Designing a minibinder against a Chloroflexota ATP-binding protein

The target is an ATP-binding protein from a Chloroflexota bacterium, or possibly one domain of it.

Target sequence: MSRRLVIVAGAPATGKTTLARELGESLELPVISKDDIKEALAAPFPTGDLDWSRQLGVAAYSVLFTVAHHVLAGGQGLILESNFRCGISEPPLRALAALAPTVLIVCRTPVSRERFAERAARGRHRVHIDSAVLEEWTGDDSVFQIDIGTPRLVVETTKGYEPDFERIVTFTRDASVPER

The starting binder has 67 residues and three helices: MVEEMLEKLEKIIEKAFEVKGENFEELMEKIEEFLEILEEFYEDYESGKDPEKTKKKFEEKAEEMMR

A model of the two together, with the target as the first chain:
């Protein structure tokens, strides 16, 4: 398996988790999501407030980046999925990108806040305090439009994918390893 | 506390990747060391010790681990 790093990013509720899983199947790459790690870290704690949840989020990123570094240094590739934030996530992501050919996919949709509000009303794992996050979110999507200087593709996710899935796979495959 | 977190993380990582003997154990040891600091943070926070200093110490260690 070729060593490559695929980063799937975007605001909450943009469909990035679904896209990451589909890419993982098509490219035969393991997918690691920050939210899965965060939920694992929450297991021994009683449900807390937003500050507790955010501290577990910080811890989840540390674990995520440590795993990614180890996997890449060991010669394997992977897909990382999270809502990476401008001003915070770029330095550790650039450090990982120095270890392997890297592609960044950024999911976007103008209805992400509406979809997030629907998710907050339904609920999910107790560590995600989505109603409190929704109250603090200004709707400014620009904070999730990360760019780290690698090949980058913006995917509109409002109605399926634009560009379509086959194009996303081709872009990812071509941009991350051109050693012939 | 650490044991439960480590068990769940081990399953996530093992499921995602091929198991690599000593290489995998080294990764899990690094994660375990970090989780012990997270447990210390939670105990200090719950006991009502200086929560801002405890939070800052945890954030510093989390950043250090990524290097």
């Amino acid at each position: 398996m070729s060593r490559r790093l695929v980063i799937v990013a975007g605001a909450p509720a943009t469909g990035k988790t679904t896209l990451a899983r589909e890419l993982g199947e098509s490219l035969e790459l393991p997918v690691i999501s920050k939210d899965d790690i965060k939920e694992a870290l929450a297991a021994p704690f009683p449900t807390g407030d937003l500050d507790w949840s955010r501290q577990l989020g910080v811890a989840a990123y540390s674990v995520l980046f440590t795993v990614a570094h180890h996997v890449l240094a060991g010669g394997q590739g992977l897909i990382l999925e999270s809502n990476f934030r401008c001003g915070i996530s770029e330095p550790p992501l650039r450090a990982l990108a120095a270890l392997a050919p890297t592609v960044l996919i950024v999911c976007r949709t103008p209805v992400s806040r509406e979809r997030f509000a629907e998710r907050a009303a339904r609920g999910r794992h107790r560590v995600h305090i989505d109603s409190a996050v929704l109250e603090e979110w200004t709707g400014d999507d620009s904070v999730f439009q990360i760019d780290i200087g690698t090949p980058r593709l913006v995917v509109e996710t409002t109605k399926g994918y634009e560009p379509d899935f086959e194009r996303i796979v081709t872009f990812t495959r071509d941009a991350s390893v051109p050693e012939r | 506390m650490v044991e439960e977190m480590l068990e769940k993380l081990e399953k996530i990582i093992e499921k995602a990747f091929e198991v690599k003997g000593e290489n995998f154990e080294e990764l899990m040891e690094k994660i375990e060391e970090f989780l012990e600091i997270l447990e210390e943070f939670y105990e200090d926070y719950e006991s009502g010790k200086d929560p801002e200093k405890t939070k800052k110490k945890f954030e510093e260690k989390a950043e250090e681990m990524m290097r």

The site is mostly helical, running from the target's Asp36 to Gly74, with a strand at Ile32 and loop residues such as Pro30, Phe45 and Gln76. All structures here, and all judgments of whether binding rises, falls or holds, are computed rather than measured. Each variant is made from, and compared with, the best design so far, called the reference.

Would A16W/K55S hurt how this binder sticks to the target? Yes, it is predicted to hurt. The binder's Ala16, in helix 1, only grazes the target's Pro30 and Ile32, while its Lys55, in helix 3, forms a salt bridge with the target's Asp51. Tryptophan may be too bulky, and serine cannot form that bridge, but the variant has no reliable placement to show which matters.

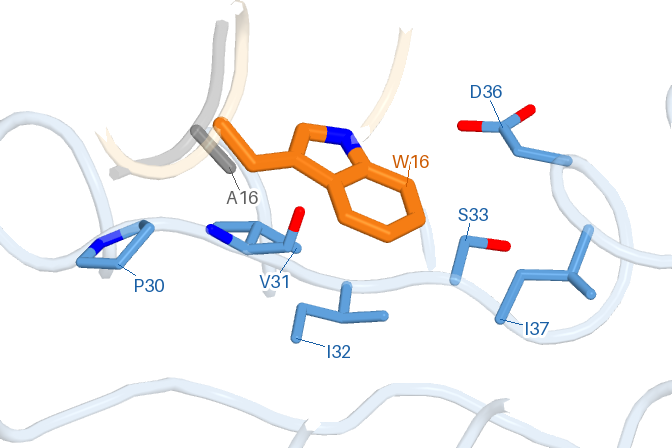
A16W is shown near the target's Pro30, Ile32 and Asp36, with the old side chain gray, the new one orange and target residues blue. Each close-up shows one of several predicted models, with close polar atoms joined by dashes; only those that persist from model to model count as bonds in the text.

Suppose L38Y/E59D were introduced. What would happen to binding? It would probably weaken. The binder's Leu38, in helix 2, rests against the target's Leu56 and Ala59, and its Glu59 just brushes the target's Gln55. The new arrangement is uncertain, though tyrosine could crowd a space suited to a smaller side chain.

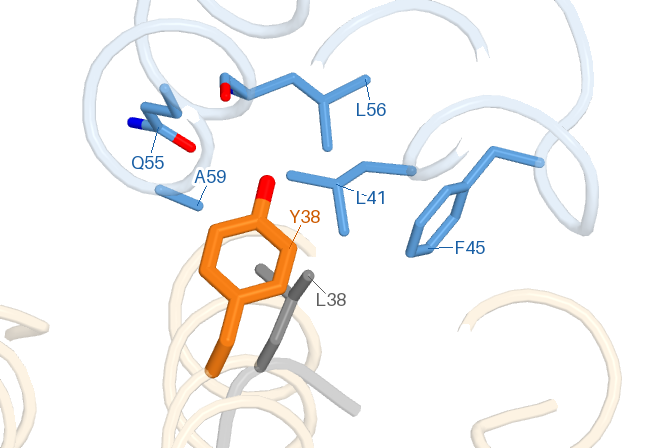
L38Y is shown with the target's Leu41, Phe45, Leu56 and Ala59.

Does M5I/L27Q hurt binding? Yes, the predicted loss is large. The binder's Met5 lies against the target's Leu41 and Pro44, and its Leu27, in helix 2, covers the target's Thr66, Val67 and His70. No trustworthy complex emerges. Isoleucine has less reach than methionine, and glutamine puts a polar group into a hydrophobic contact; either could be costly.

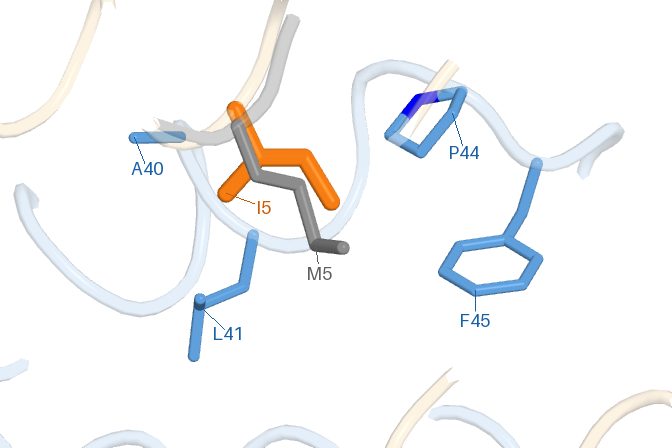
M5I is shown with the target's Ala40, Leu41, Pro44 and Phe45.

Would N23H/L35Y hurt the binder's hold? Yes, it is expected to hurt badly. In helix 2, the binder's Asn23 makes a hydrogen bond involving backbone with the target's His70, while its Leu35 scarcely reaches the target's Leu41. Both replacements add rings that may not fit, but the model cannot place the variant with confidence.

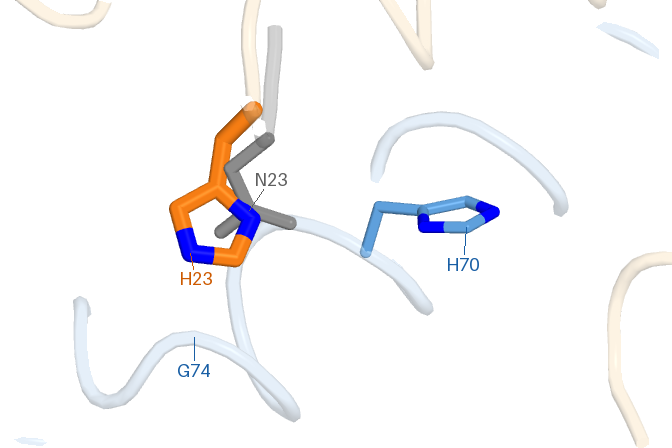
N23H is shown with the target's His70 and Gly74.

Suppose the binder carried A16V/F41Y. Its binding would likely improve a great deal. Where alanine hardly touched, the binder's Val16 meets the target's Pro30 and Val71 and gains a backbone hydrogen bond to Gln76. The binder's Tyr41 keeps phenylalanine's contact with the target's Gln55 and adds Trp52. The binder's Phe17 also shifts from the target's Pro30 and Ile32 toward His70. Modest growth seems to fill space at both ends of the site, though neither replacement can take sole credit. This variant becomes the reference.

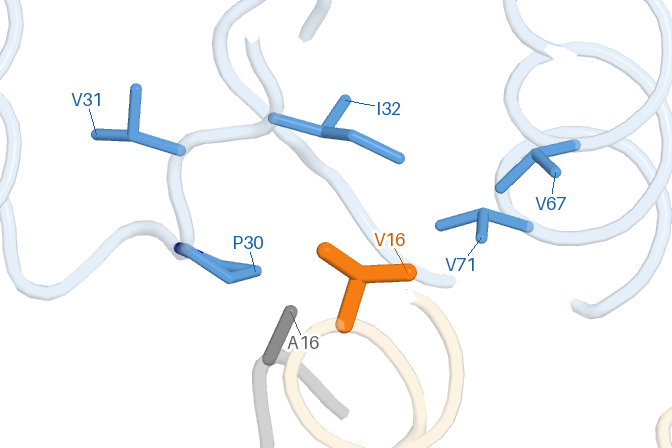
A16V is shown with the target's Pro30, Ile32, Val67 and Val71.

Does L27M/L35Y hurt binding? Yes, severely, according to the prediction, and the binding geometry is unresolved. Methionine is still hydrophobic but may not match leucine's branched fit against the target's Thr66, Val67 and His70. Tyrosine at binder position 35 also appeared in an earlier weakened variant, so it is equally suspect.

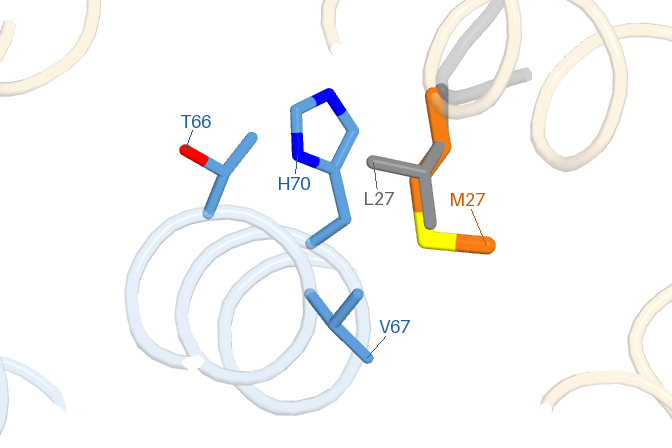
L27M is shown with the target's Thr66, Val67 and His70, with the variant laid onto the reference's pose.

Would L9R/F17N hurt how the binder sticks? Yes, a steep drop is predicted. The binder's Leu9 sits against the target's Ile37 and Ala40, and its Phe17, in the loop after helix 1, against the target's His70 and Val71. No dependable complex results, plausibly because two hydrophobic contacts are handed to a charged and a polar side chain.

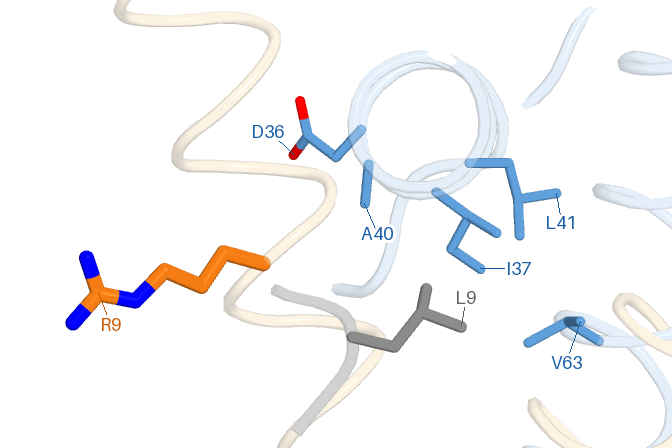
L9R is shown with the target's Asp36, Ile37, Ala40 and Leu41, overlaid on the reference's pose.

What would happen with L9H/F34I? Binding would probably weaken sharply. Histidine again brings polarity to the target's Ile37 and Ala40. Isoleucine removes the ring of the binder's Phe34, which spans the target's Ala59, Ser62 and Val63 in the middle of the site. Either could loosen the fit, but the variant's position is too uncertain to tell.

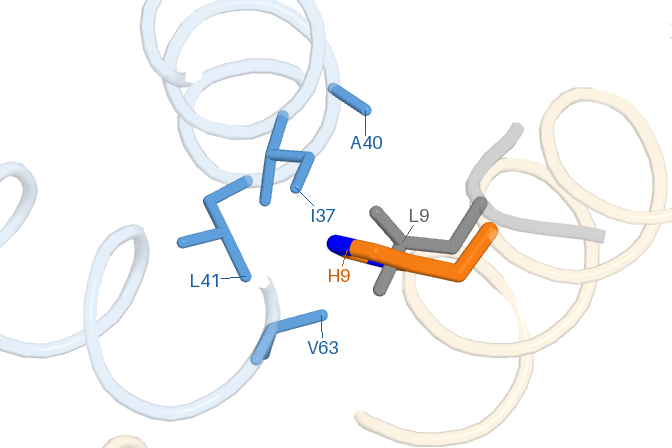
L9H is shown with the target's Ile37, Ala40, Leu41 and Val63.

Does F17Y/Y41T hurt binding? Yes, the computed loss is large. The binder's Tyr17 keeps the target's Val71 but loses His70, and its Thr41 holds neither of tyrosine's partners, Trp52 and Gln55, probably because it is too short. Hydrogen bonds from the binder's Val16, Asn23 and Tyr45 disappear too, so both ends of the interface suffer.

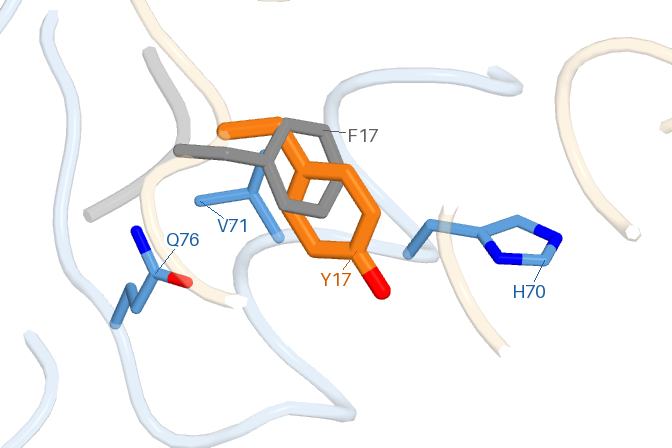
F17Y is shown with the target's His70, Val71 and Gln76.

Would V16Y/F17N hurt the interaction? Yes, it is expected to hurt greatly, and no convincing complex forms in the model. Like tryptophan, tyrosine may overfill the space the binder's Val16 occupies beside the target's Pro30 and Val71. Asparagine, meanwhile, removes the ring that lay on the target's His70 and Val71.

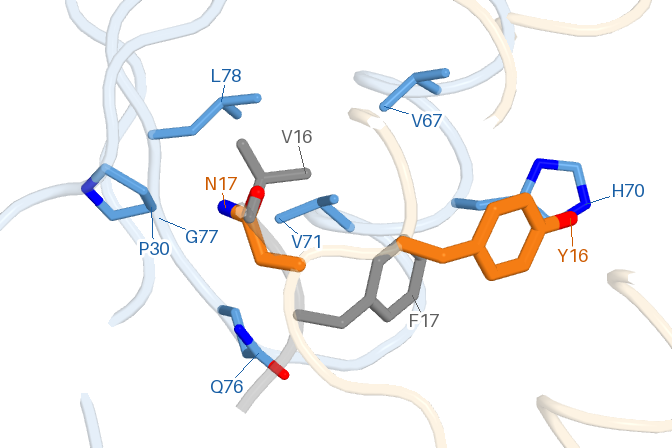
V16Y/F17N is shown with the target's Pro30, His70, Val71 and Gln76, superimposed on the reference's pose.

Suppose E18K/L38I were introduced. Binding would likely improve. The binder's Ile38 gives up the target's Leu56, keeps Ala59 and gains Leu41 and Phase45's hydrophobic patch. In the binder's loop, Lys18 retains the backbone hydrogen bond to the target's Gln76, although Val16 loses its own. Isoleucine's branching may suit this spot, but the charge reversal could contribute as well. Both replacements pass into the new reference.

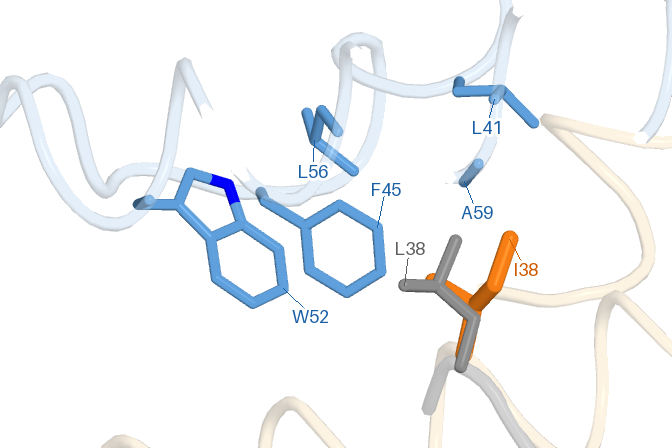
L38I is shown with the target's Leu41, Phe45, Leu56 and Ala59.

Does M5E/V16G hurt binding? Yes, it is predicted to weaken it greatly. The binder's Met5 now covers the target's Leu41, Pro44 and Phe45, and its Val16 touches the target's Pro30, Ile32 and Val71. The variant cannot be placed reliably. Presumably a charge suits the first patch poorly, while glycine leaves the second empty.

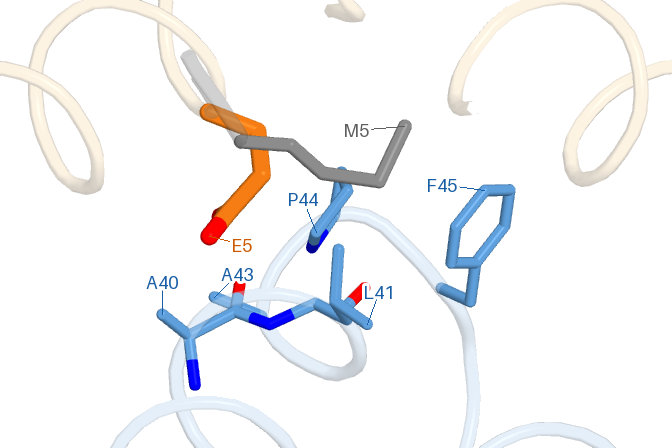
M5E is shown with the target's Leu41, Pro44 and Phe45.

Would I12P/K55D hurt the binder's grip? No, there is likely no real effect. The binder's Ile12 contacts the target's Ile32, Asp36 and Ile37, whereas proline only skims Ile32. The binder's Asp55 touches the target's Gln55 as lysine did. The contacts do not explain this tolerance, which is surprising because proline usually disrupts helices. The reference stays.

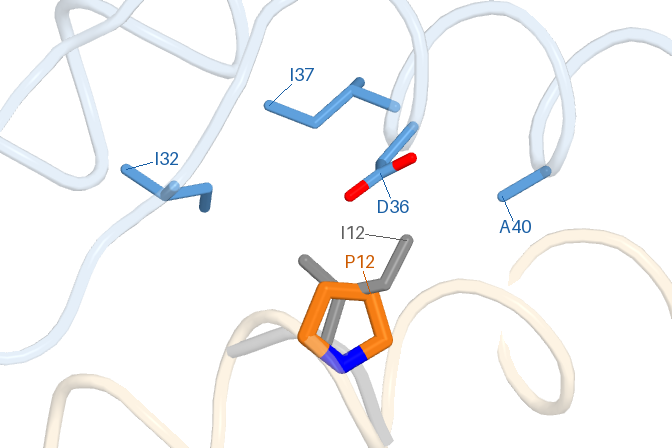
I12P is shown with the target's Ile32, Asp36 and Ile37.

Suppose the binder had I12Q/L27A instead. Binding would probably fall a long way. The binder's Gln12 makes only faint contact with the target's Asp36, and its Ala27 keeps the target's His70 but loses Thr66 and Val67. Since position 12 shed contacts in the previous variant without apparent cost, the shrinkage at 27 is the likelier cause.

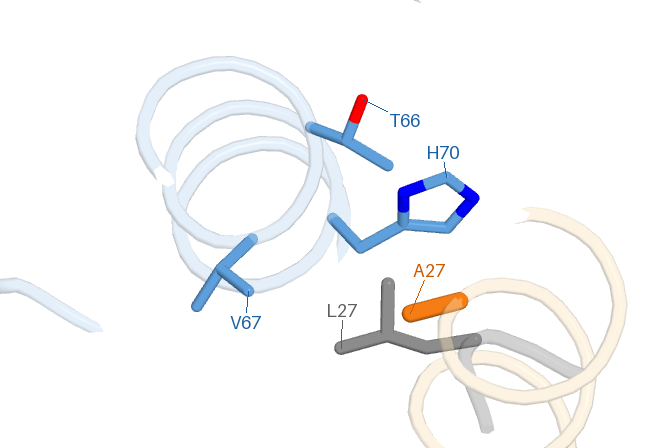
L27A is shown with the target's Thr66, Val67 and His70.

Does M1H/F58Y hurt binding? Yes, heavily, in the prediction. The binder's His1 keeps methionine's contacts with the target's Pro44 and Phe45. In helix 3, its Phe58 lay against the target's Gln55 and Ala59; tyrosine hydrogen-bonds to their backbone and still rests on Ala59. However, the binder's Leu9, Lys30 and Ala62 lose their respective links to the target's Leu41, Thr66 and Ser62. Accommodating the hydroxyl may nudge the binder out of place.

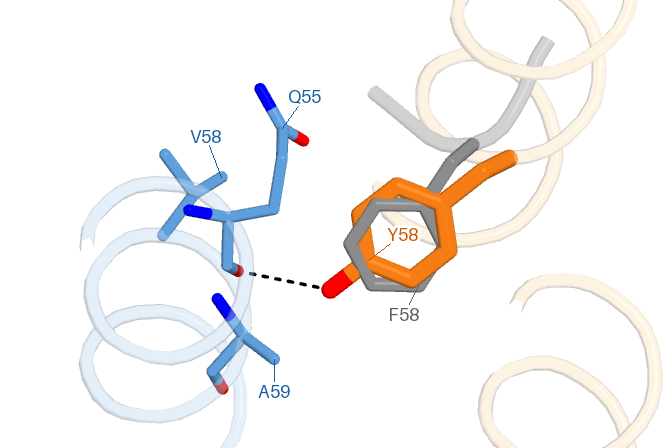
F58Y is shown with the target's Gln55, Val58 and Ala59.

Would V16I/F17L hurt how it sticks? Yes, a large loss is predicted, with no well-defined complex. Both binder positions stay hydrophobic, which suggests that shape matters around the target's Pro30, His70 and Val71. Isoleucine may be slightly too big, or leucine a poor substitute for a flat ring.

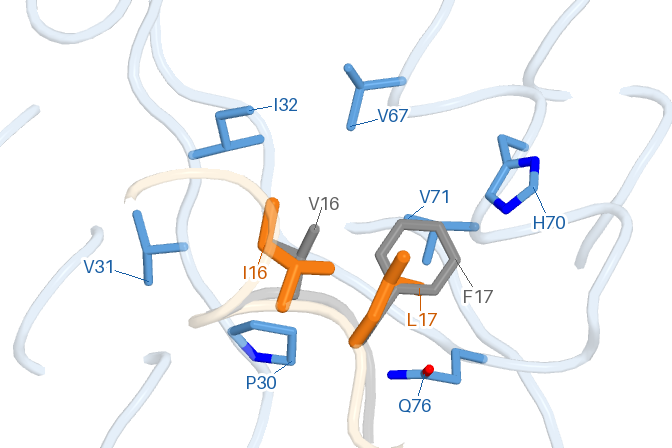
V16I/F17L is shown with the target's Pro30, Ile32, His70 and Val71.

What would K30Y/Y42F do to binding? Probably very little. The binder's Tyr30 touches the target's Thr66 just as lysine did. Its Phe42 keeps the target's Phe45 and Trp52 and trades Pro46 for Gln55 and Leu56. Elsewhere some contacts appear and others vanish, including that of the binder's Tyr41 with the target's Trp52, so gains and losses may cancel. The reference is unchanged.

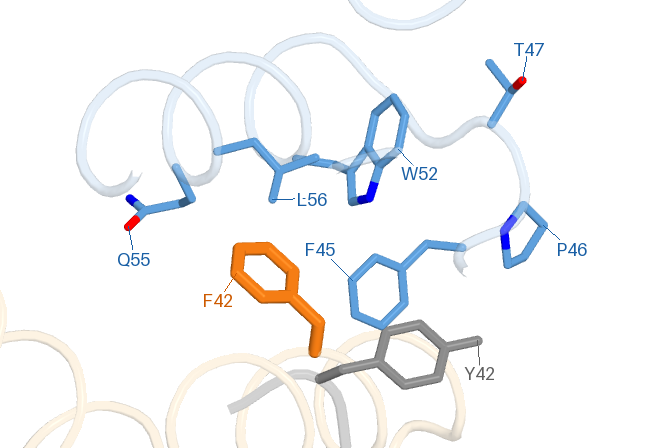
Y42F is shown with the target's Phe45, Pro46, Trp52, Gln55 and Leu56.

The best design overall carries A16V/E18K/L38I/F41Y. It is predicted to bind far better than the start, with a confidently modelled interface.

Final sequence: MVEEMLEKLEKIIEKVFKVKGENFEELMEKIEEFLEIIEEYYEDYESGKDPEKTKKKFEEKAEEMMR

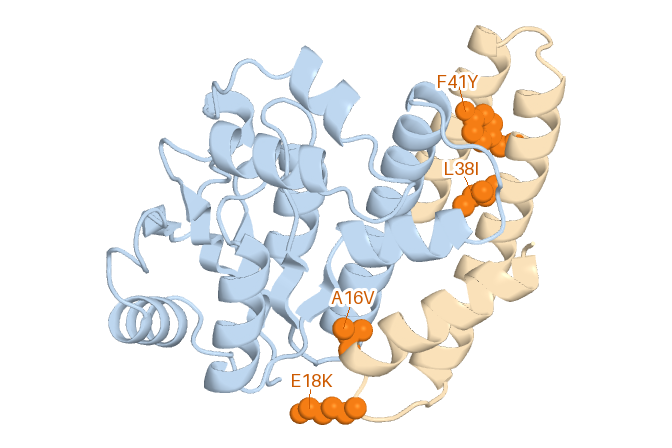
The final complex is shown with the target pale blue, the binder pale orange and the side chains that differ from the start as orange spheres.

What does this target want? The predictions favor closely fitted hydrophobic side chains, though replacements always came in pairs, so each preference is an inference. At one end, they favor binder Val16, Phe17 and Leu27 against the target's Pro30, Ile32, Thr66, Val67, His70 and Val71. In the middle, they favor the binder's Leu9 on the target's Ile37 and Ala40, with the rings of its Phe34 and Phe58 around the target's Ala59. At the other end, they favor binder Met5 and Ile38 against the target's Leu41 and Phe45, and aromatic residues at 41 and 42 beside the target's Trp52. Binder positions 12, 30 and 55 look more forgiving.

The predictions argue against polar or charged residues at binder positions 5, 9, 17 and 27, large rings at 16, 35 and 38, and short side chains at 27 and 41. Even conservative changes at 17, 27 and 58 came with large predicted losses, so added hydrogen bonds or similar chemistry appear to be no substitute for the right shape.